# Designing a minibinder for the doublecortin domain of ZYG-8

A tyrosine on a strand of the target offers a binder both an aromatic surface and a polar hydroxyl, close to a helix bearing charged side chains. The target is the doublecortin domain of the serine/threonine-protein kinase ZYG-8 from Caenorhabditis elegans, and the binder is a helical miniprotein of 82 residues.

Target sequence: KRLRFYRNGDQYFKGIQYALQSDRVKSMQPLMEDLMKTVICDSTALPHGIRHIFTIDGAQRITSVDQFEDGGGYVCSSTDAFKPVDYS

Starting binder: GMSREEIERAAKEAAREILEELARSREAGDEDAWLDLKGEARRRLYDLGEEGDPRYKRWANAVQSAESREELERVLRRVRDQ

Computed backbone of the complex, before any changes:
């Protein structure tokens, strides 16, 4: 699946393109660890790294890798408080 | 840990290997394989940066920023030929 990940509250970060390979990434923790090895990590925007991933509208927290949809956009956060900014 | 010379050698070899895989994927007509190879290249370079040479985190960031196979190839050739 081809996804794009944003930083919670950062409308100026254009996101990173990420290829989710189901045979390599089987659960949320390995995914978050791999994402933290990208430019998405920033000490101001994500001071505690990635702890939660939200749908781009903030309506749902992703808790299983099966919930990702191809072409989808998602928001990475250090906190459980989704910040509704213009991510696109 | 690895010396800076060992890190550089490993980075050049990683770039060479990924470039060969990119060439094979083009010959096979697998137009989406480059995205998987971008991820692999990024992870290998990032890990070499963690071994003690921060240049390779900068290279990993450049790999991540590539938006096409051709951009990815250009970055990897620069790593290989440094």
């Amino acid at each position: 699946k081809r996804l794009r990940f944003y930083r919670n509250g950062d409308q100026y970060f254009k996101g990173i393109q990420y290829a989710l390979q189901s045979d390599r990434v089987k659960s949320m923790q390995p995914l978050m660890e791999d994402l933290m090895k990208t430019v998405i990590c920033d000490s101001t925007a994500l001071p505690h790294g990635i702890r939660h991933i939200f749908t781009i509208d903030g309506a749902q927290r992703i808790t299983s890798v099966d919930q990702f949809e191809d072409g989808g956009g998602y928001v990475c956060s250090s906190t459980d408080a989704f910040k509704p900014v213009d991510y696109s | 840990g690895m010396s800076r010379e060992e890190i550089e050698r490993a980075a050049k070899e990683a770039a060479r290997e990924i470039l060969e895989e990119l060439a094979r994927s083009r010959e096979a007509g697998d137009e989406d394989a480059w995205l998987d190879l971008k991820g692999e290249a990024r992870r290998r370079l990032y890990d070499l940066g963690e071994e003690g040479d921060p240049r390779y985190k900068r290279w990993a960031n450049a790999v991540q920023s590539a938006e096409s196979r051709e951009e990815l190839e250009r970055v990897l050739r620069r790593v290989r030929d440094q």

All structures and effects on binding described here are computed predictions, not laboratory measurements. Each design is made from, and compared with, the best one so far, called the reference.

## The binder's second and third helices

Design 1 combines p.Asp36Leu in helix 2 with p.Asn61Gly in helix 3. The starting binder has no reliable placement on the target, so neither old residue has assignable contacts. The pair is computed to be unfavorable and is dropped. Placement remains uncertain, leaving no contacts to explain the result.

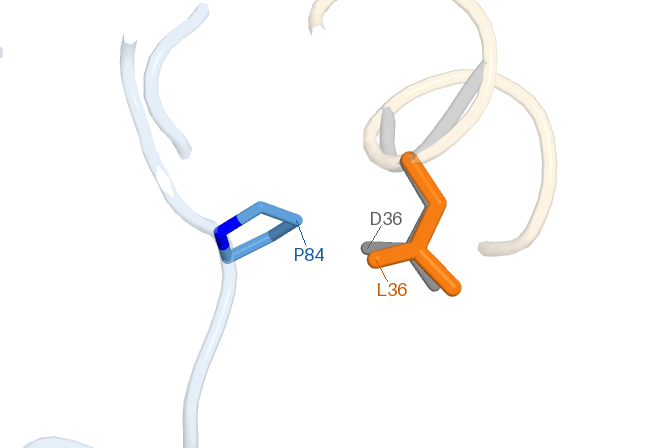
The p.Asp36Leu site with target Pro84, the old binder overlaid on the new pose, with the old side chain gray, the new one orange and target residues blue. In every panel, a dashed line is a polar contact in that particular model; the description keeps to bonds found in a majority of the models.

Design 2 makes p.Arg42Gln in helix 2, where the arginine likewise has no established partner. It is inferior by the score, so the start remains the reference. A positive charge is gone, but the binder still lacks a dependable position from which to infer a cause.

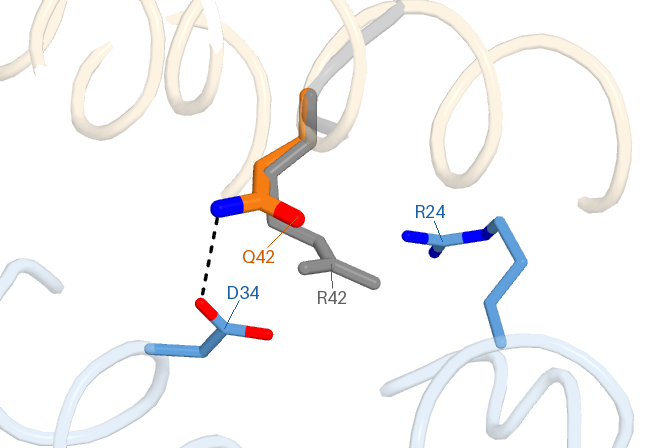
The p.Arg42Gln site with target Arg24 and Asp34, the old binder overlaid on the new pose.

Design 3 brings together p.Gly39Gln in helix 2 and p.Asn61Tyr and p.Ser65Leu in helix 3, again replacing residues without known contacts. It is far superior by the score and becomes the reference.

A defined interface now appears. Binder Gln39 lies against target Tyr18 and Ala19 and hydrogen-bonds to the Ala19 backbone. Binder Tyr61 meets target Thr38, Val39 and Asp42, while binder Leu65 also rests on Val39. Plausibly, the glutamine fixes helix 2 against the strand while the larger helix 3 side chains shield the valine from water. No substitution can be credited alone.

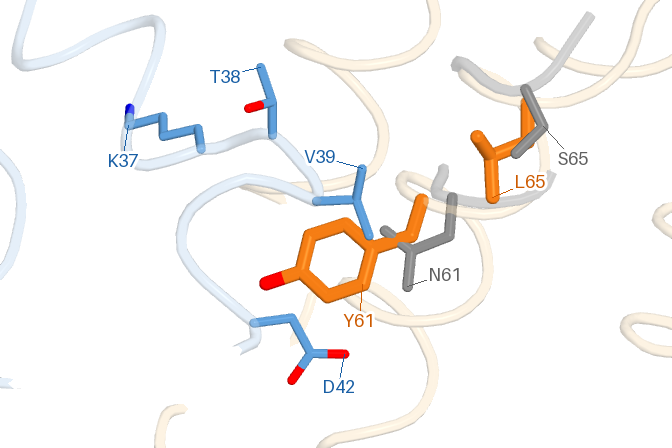
The p.Asn61Tyr and p.Ser65Leu sites with target Lys37, Thr38, Val39 and Asp42.

## Between the target's strand and helix

Design 4 introduces p.Arg42Trp. The old arginine forms a salt bridge with target Asp34 and leans on Thr38. The substitution is computed to be highly favorable and is carried forward. Tryptophan contacts both of those residues and also reaches target Tyr18, so its broad ring may help by spanning strand and helix. Elsewhere, binder Gln64 leaves target Ile16 and gains a hydrogen bond to the backbone of target Lys37.

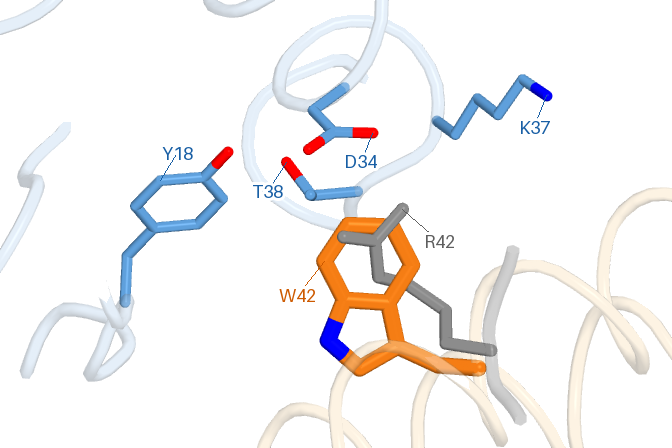
The p.Arg42Trp site with target Tyr18, Asp34, Lys37 and Thr38.

Design 5 applies p.Asp36Leu alone, replacing an aspartate that hydrogen-bonds to target Gln21. The result is inferior by the score and is set aside. Leucine still touches Gln21, but its side chain cannot hydrogen-bond, and a purely nonpolar group may suit this polar neighbor poorly. Contact with target Asp34 also shifts from binder Trp42 to Arg43, and binder Leu65 reaches target Ile16.

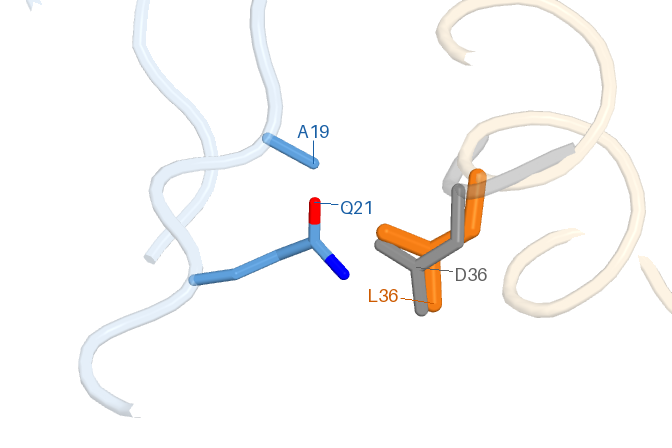
The p.Asp36Leu site with target Ala19 and Gln21.

Design 6 pairs p.Glu8Lys in helix 1 with p.Tyr46Phe in helix 2. Binder Glu8 has no persistent target contact, while Tyr46 lies against target Lys37. The pair is computed to be about neutral and is not kept. Lys8 also lacks a steady partner, and Phe46 preserves the lysine contact, suggesting that the ring suffices without its hydroxyl. A new salt bridge between binder Asp32 and target Arg2 brings no evident net gain.

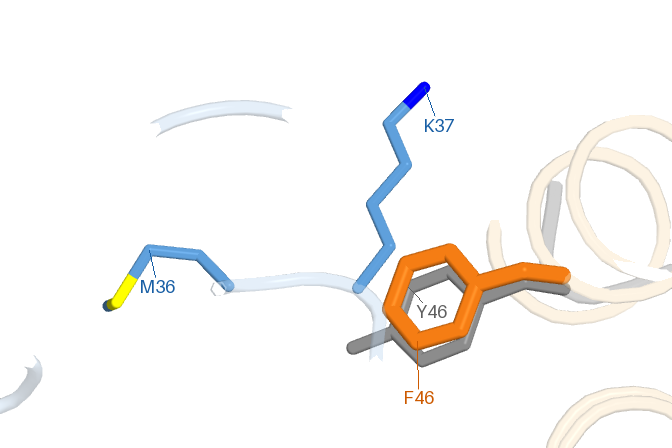
The p.Tyr46Phe site with target Met36 and Lys37.

Design 7 combines p.Asp36Glu with p.Leu72Ala. Binder Asp36 hydrogen-bonds to target Gln21, whereas Leu72, in helix 4, has no lasting contact with the target. This design is superior by the score and becomes the reference. Glu36 rests against Gln21, Ala72 stays out of the interface, and binder Arg43 gains packing against target Asp34. Leucine at position 36 gives similar new contacts with the opposite outcome, so these alone do not explain the gain. Retained polarity or the helix 4 change may contribute.

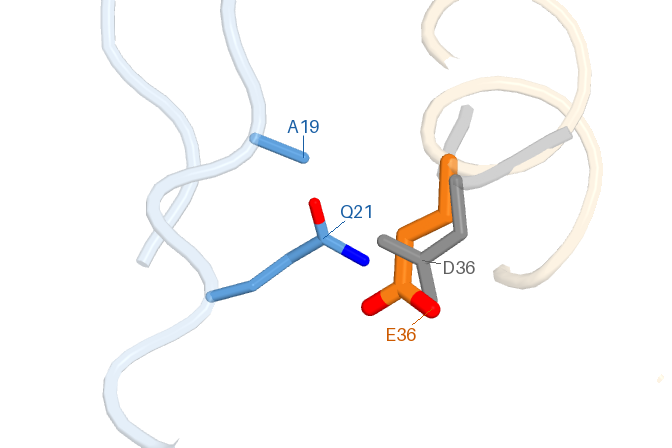
The p.Asp36Glu site with target Ala19 and Gln21.

Design 8 carries p.Asp32Glu, p.Trp42Tyr and p.Tyr61Ile. In the reference, binder Asp32 holds target Arg2 through a salt bridge and a backbone hydrogen bond. Trp42 spans target Tyr18, Asp34 and Thr38, and Tyr61 covers target Thr38 and Val39. The combination is computed to be highly unfavorable and is discarded. The binder can no longer be placed reliably. Shrinking both aromatic residues may remove too much packing surface, although the longer acid could also be responsible.

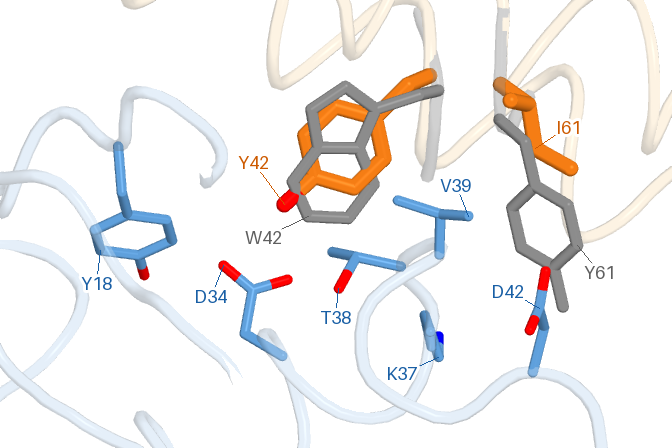
The p.Trp42Tyr and p.Tyr61Ile sites with target Tyr18, Asp34, Lys37, Thr38, Val39 and Asp42.

## Helix 2 and its polar neighbors

Design 9 joins p.Lys38Ala to p.Tyr46Phe. Binder Lys38 has no regular target partner, and Tyr46 touches target Lys37. By the score the design is superior, and both substitutions enter the reference. Phe46 keeps the lysine contact, Ala38 makes no steady contact, and binder Glu67, in a loop, gains a backbone hydrogen bond with target Gln17. Because p.Tyr46Phe also occurs in the neutral design 6, the helix-favoring alanine is a tempting explanation, but the designs differ elsewhere too.

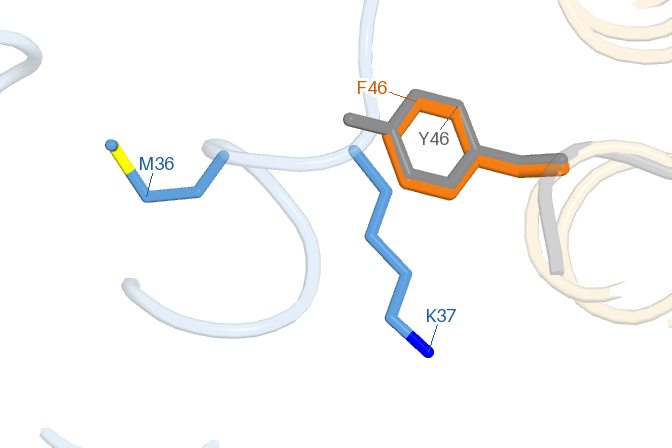
The p.Tyr46Phe site with target Met36 and Lys37.

Design 10 makes p.Glu36His, where glutamate rests against target Gln21. The score is essentially unchanged, and glutamate stays. Histidine maintains that contact, although binder Arg43 loses its hydrogen bond to Gln21. Position 36 therefore seems not to require a negative charge, and polarity may be enough.

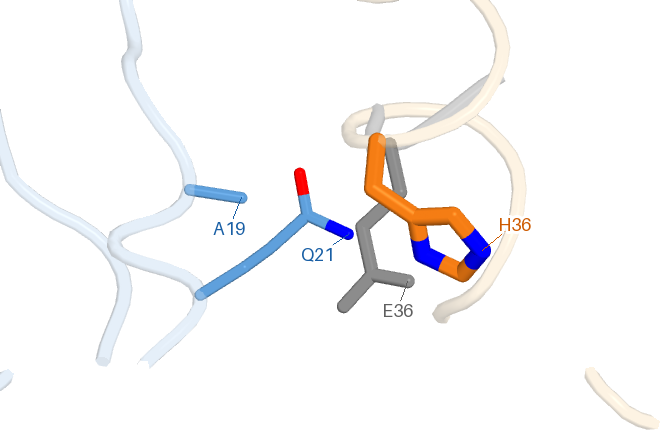
The p.Glu36His site with target Ala19 and Gln21.

Design 11 combines p.Trp42Arg with p.Arg78Lys. The tryptophan contacts target Tyr18, Asp34 and Thr38, while Arg78 in helix 4 has no stable target contact. The pair is computed to be roughly neutral, leaving the reference in place.

Arg42 gives up Tyr18 but touches Thr38 and engages Asp34 through a salt bridge and a hydrogen bond to its backbone. Lys78 remains unengaged. Binder Glu40 now pairs with target Arg24, Glu36 replaces Arg43 in bonding to target Gln21, and Gln64 trades the backbone of target Lys37 for that of Gln17. The salt bridge from binder Asp32 to target Arg2 is lost. This rearranged polar network may compensate for the missing ring, suggesting that tryptophan's large advantage in design 4 depends on the surrounding sequence.

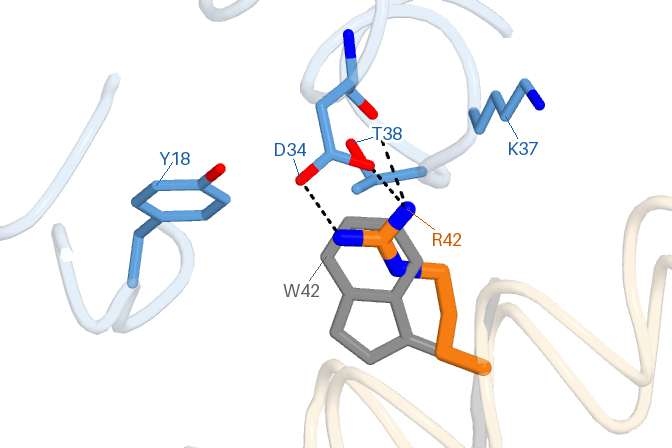
The p.Trp42Arg site with target Tyr18, Asp34, Lys37 and Thr38.

## Across the central contact surface

Design 12 contains p.Gln39Gly, p.Phe46Trp and p.Tyr61Phe. Binder Gln39 engages target Tyr18 and Ala19, Phe46 meets target Lys37, and Tyr61 covers target Thr38, Val39 and Asp42. It is far inferior by the score and is not retained. No dependable arrangement of the complex emerges. Glycine removes the side chain that bonds to the strand and tends to destabilize helices, a plausible cause that cannot be separated from the aromatic changes.

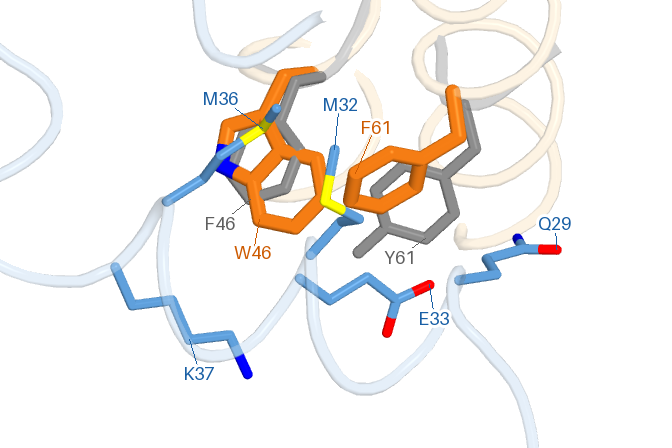
The p.Tyr61Phe and p.Phe46Trp sites with target Gln29, Met32, Glu33, Met36 and Lys37, the old binder overlaid on the new pose.

Design 13 makes only p.Arg43Gln in helix 2. This arginine forms a salt bridge with target Asp34, hydrogen-bonds to Gln21 and lies against Arg24 despite their like charges. The substitution is computed to be strongly unfavorable, so arginine stays. With this change alone, the binder's placement becomes uncertain. Glutamine is shorter and uncharged, and probably cannot link Asp34 and Gln21 in the same way. That link appears to outweigh any repulsion from target Arg24.

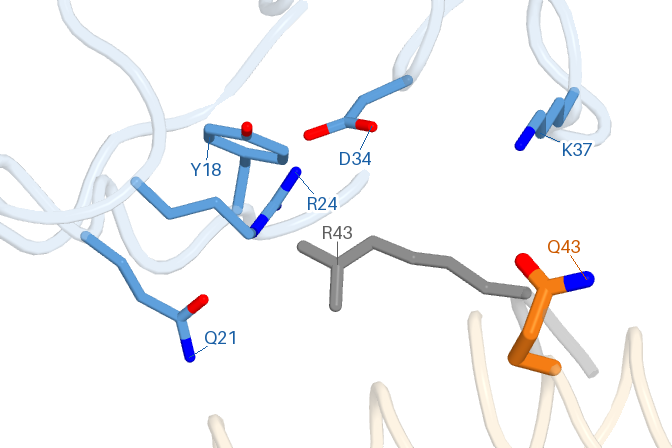
The p.Arg43Gln site with target Tyr18, Gln21, Arg24, Asp34 and Lys37.

Design 14 combines p.Arg43Asp, p.Tyr61Met and p.Gln64Tyr. Binder Arg43 contacts target Gln21, Arg24 and Asp34, and Tyr61 covers the patch around target Val39. Gln64, in helix 3, touches target Thr38 and hydrogen-bonds to the backbone of Lys37 and Val39. By the score this design is far inferior, and it is dropped. Its contacts cannot be assigned with confidence. Aspartate might be expected to attract target Arg24, but it may also repel Asp34, and the helix 3 substitutions could add their own costs.

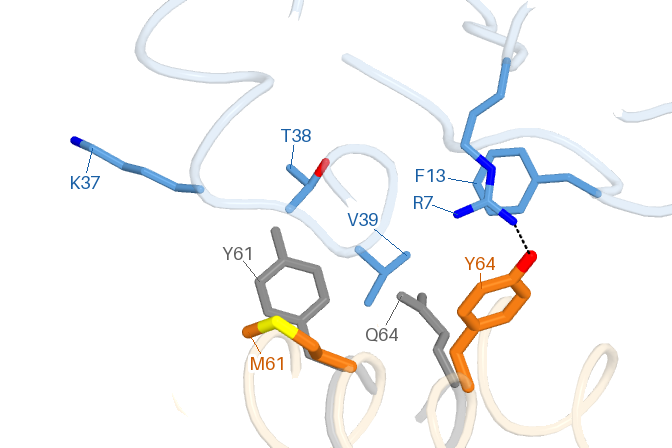
The p.Gln64Tyr and p.Tyr61Met sites with target Arg7, Phe13, Lys37, Thr38 and Val39, the old binder overlaid on the new pose.

Design 15 pairs p.Leu35Ile with p.Trp42Arg, both in helix 2. Leu35 nestles against target Arg2, Gln17, Tyr18 and Ala19, while Trp42 bridges target Tyr18, Asp34 and Thr38. The pair is computed to be unfavorable and is not adopted.

Ile35 keeps only Arg2 and Gln17, and Arg42 engages Asp34 and Thr38 as in design 11. Binder Glu40 again pairs with target Arg24, while Gln64 abandons the backbone of target Lys37 and Val39 for that of Gln17. Since Arg42 is tolerated in design 11, the β-branched isoleucine may fit poorly, or withdrawing from Tyr18 at both positions may be too costly.

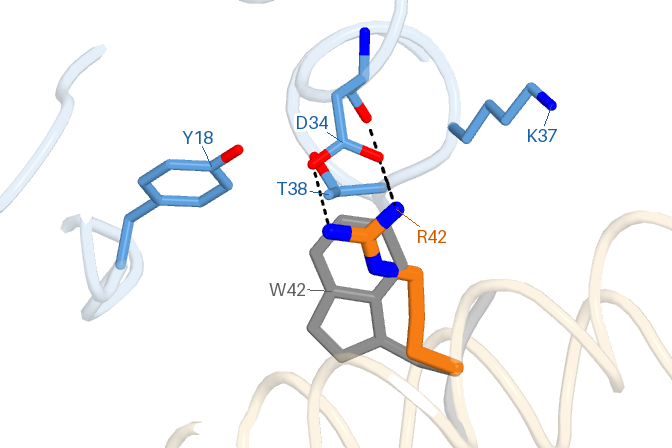
The p.Trp42Arg site with target Tyr18, Asp34, Lys37 and Thr38.

Design 16 makes p.Gln39Gly and p.Tyr61Phe. The glutamine contacts target Tyr18 and Ala19, and the tyrosine meets target Thr38, Val39 and Asp42. The result is far inferior by the score, and the reference stands. Again the binder has no trustworthy placement, so the loss seen in design 12 does not require p.Phe46Trp. The missing glutamine side chain, the missing tyrosine hydroxyl, or both may be responsible.

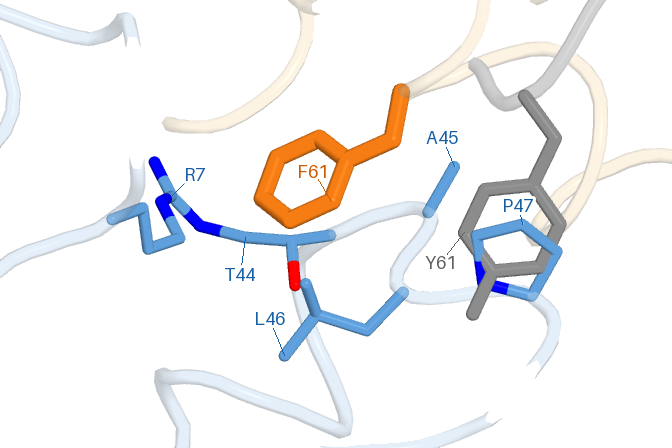
The p.Tyr61Phe site with target Arg7, Thr44, Ala45, Leu46 and Pro47, the old binder overlaid on the new pose.

## The whole interface

The best design overall is design 9, which is far superior to the start by the score and has a confidently predicted interface. It carries p.Asp36Glu, p.Lys38Ala, p.Gly39Gln, p.Arg42Trp, p.Tyr46Phe, p.Asn61Tyr, p.Ser65Leu and p.Leu72Ala.

Final binder: GMSREEIERAAKEAAREILEELARSREAGDEDAWLELAQEAWRRLFDLGEEGDPRYKRWAYAVQLAESREEAERVLRRVRDQ

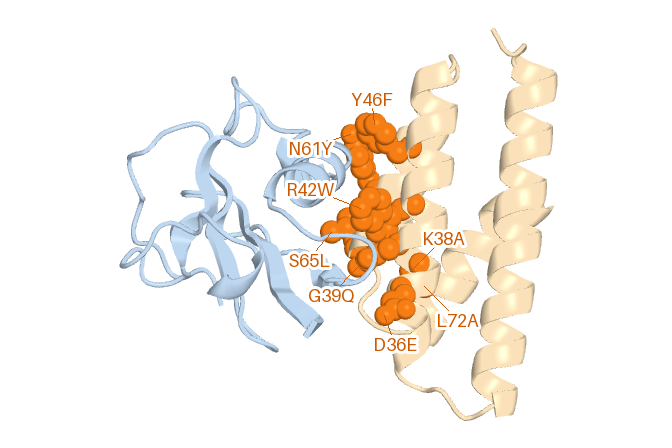
The whole final complex, with the target pale blue, the binder pale orange and side chains that differ from the start as orange spheres.

Along helix 2, the predictions favor covering target Tyr18 and Ala19 with leucine at binder position 35 and a glutamine at 39 that bonds to the target backbone. Tryptophan at 42 extends this surface to the target helix, although arginine can match it in one setting. Single substitutions give the clearest support to Trp42 and to Arg43, whose long, positive side chain links target Asp34 and Gln21.

On helix 3, the favored arrangement is tyrosine at 61, a backbone-bonding glutamine at 64 and nonpolar leucine at 65, gathered around target Thr38 and Val39, though none is tested alone. At the edges, binder position 36 suits a polar residue and 46 accepts phenylalanine or tyrosine. Acidic binder residues Asp32, Asp47 and Glu67 pair with target Arg2, Lys37 and Arg4, respectively.

The predictions argue against removing the positive charge at 43, placing leucine at 36, combining glycine at 39 with phenylalanine at 61, or giving up contact with target Tyr18 at both 35 and 42.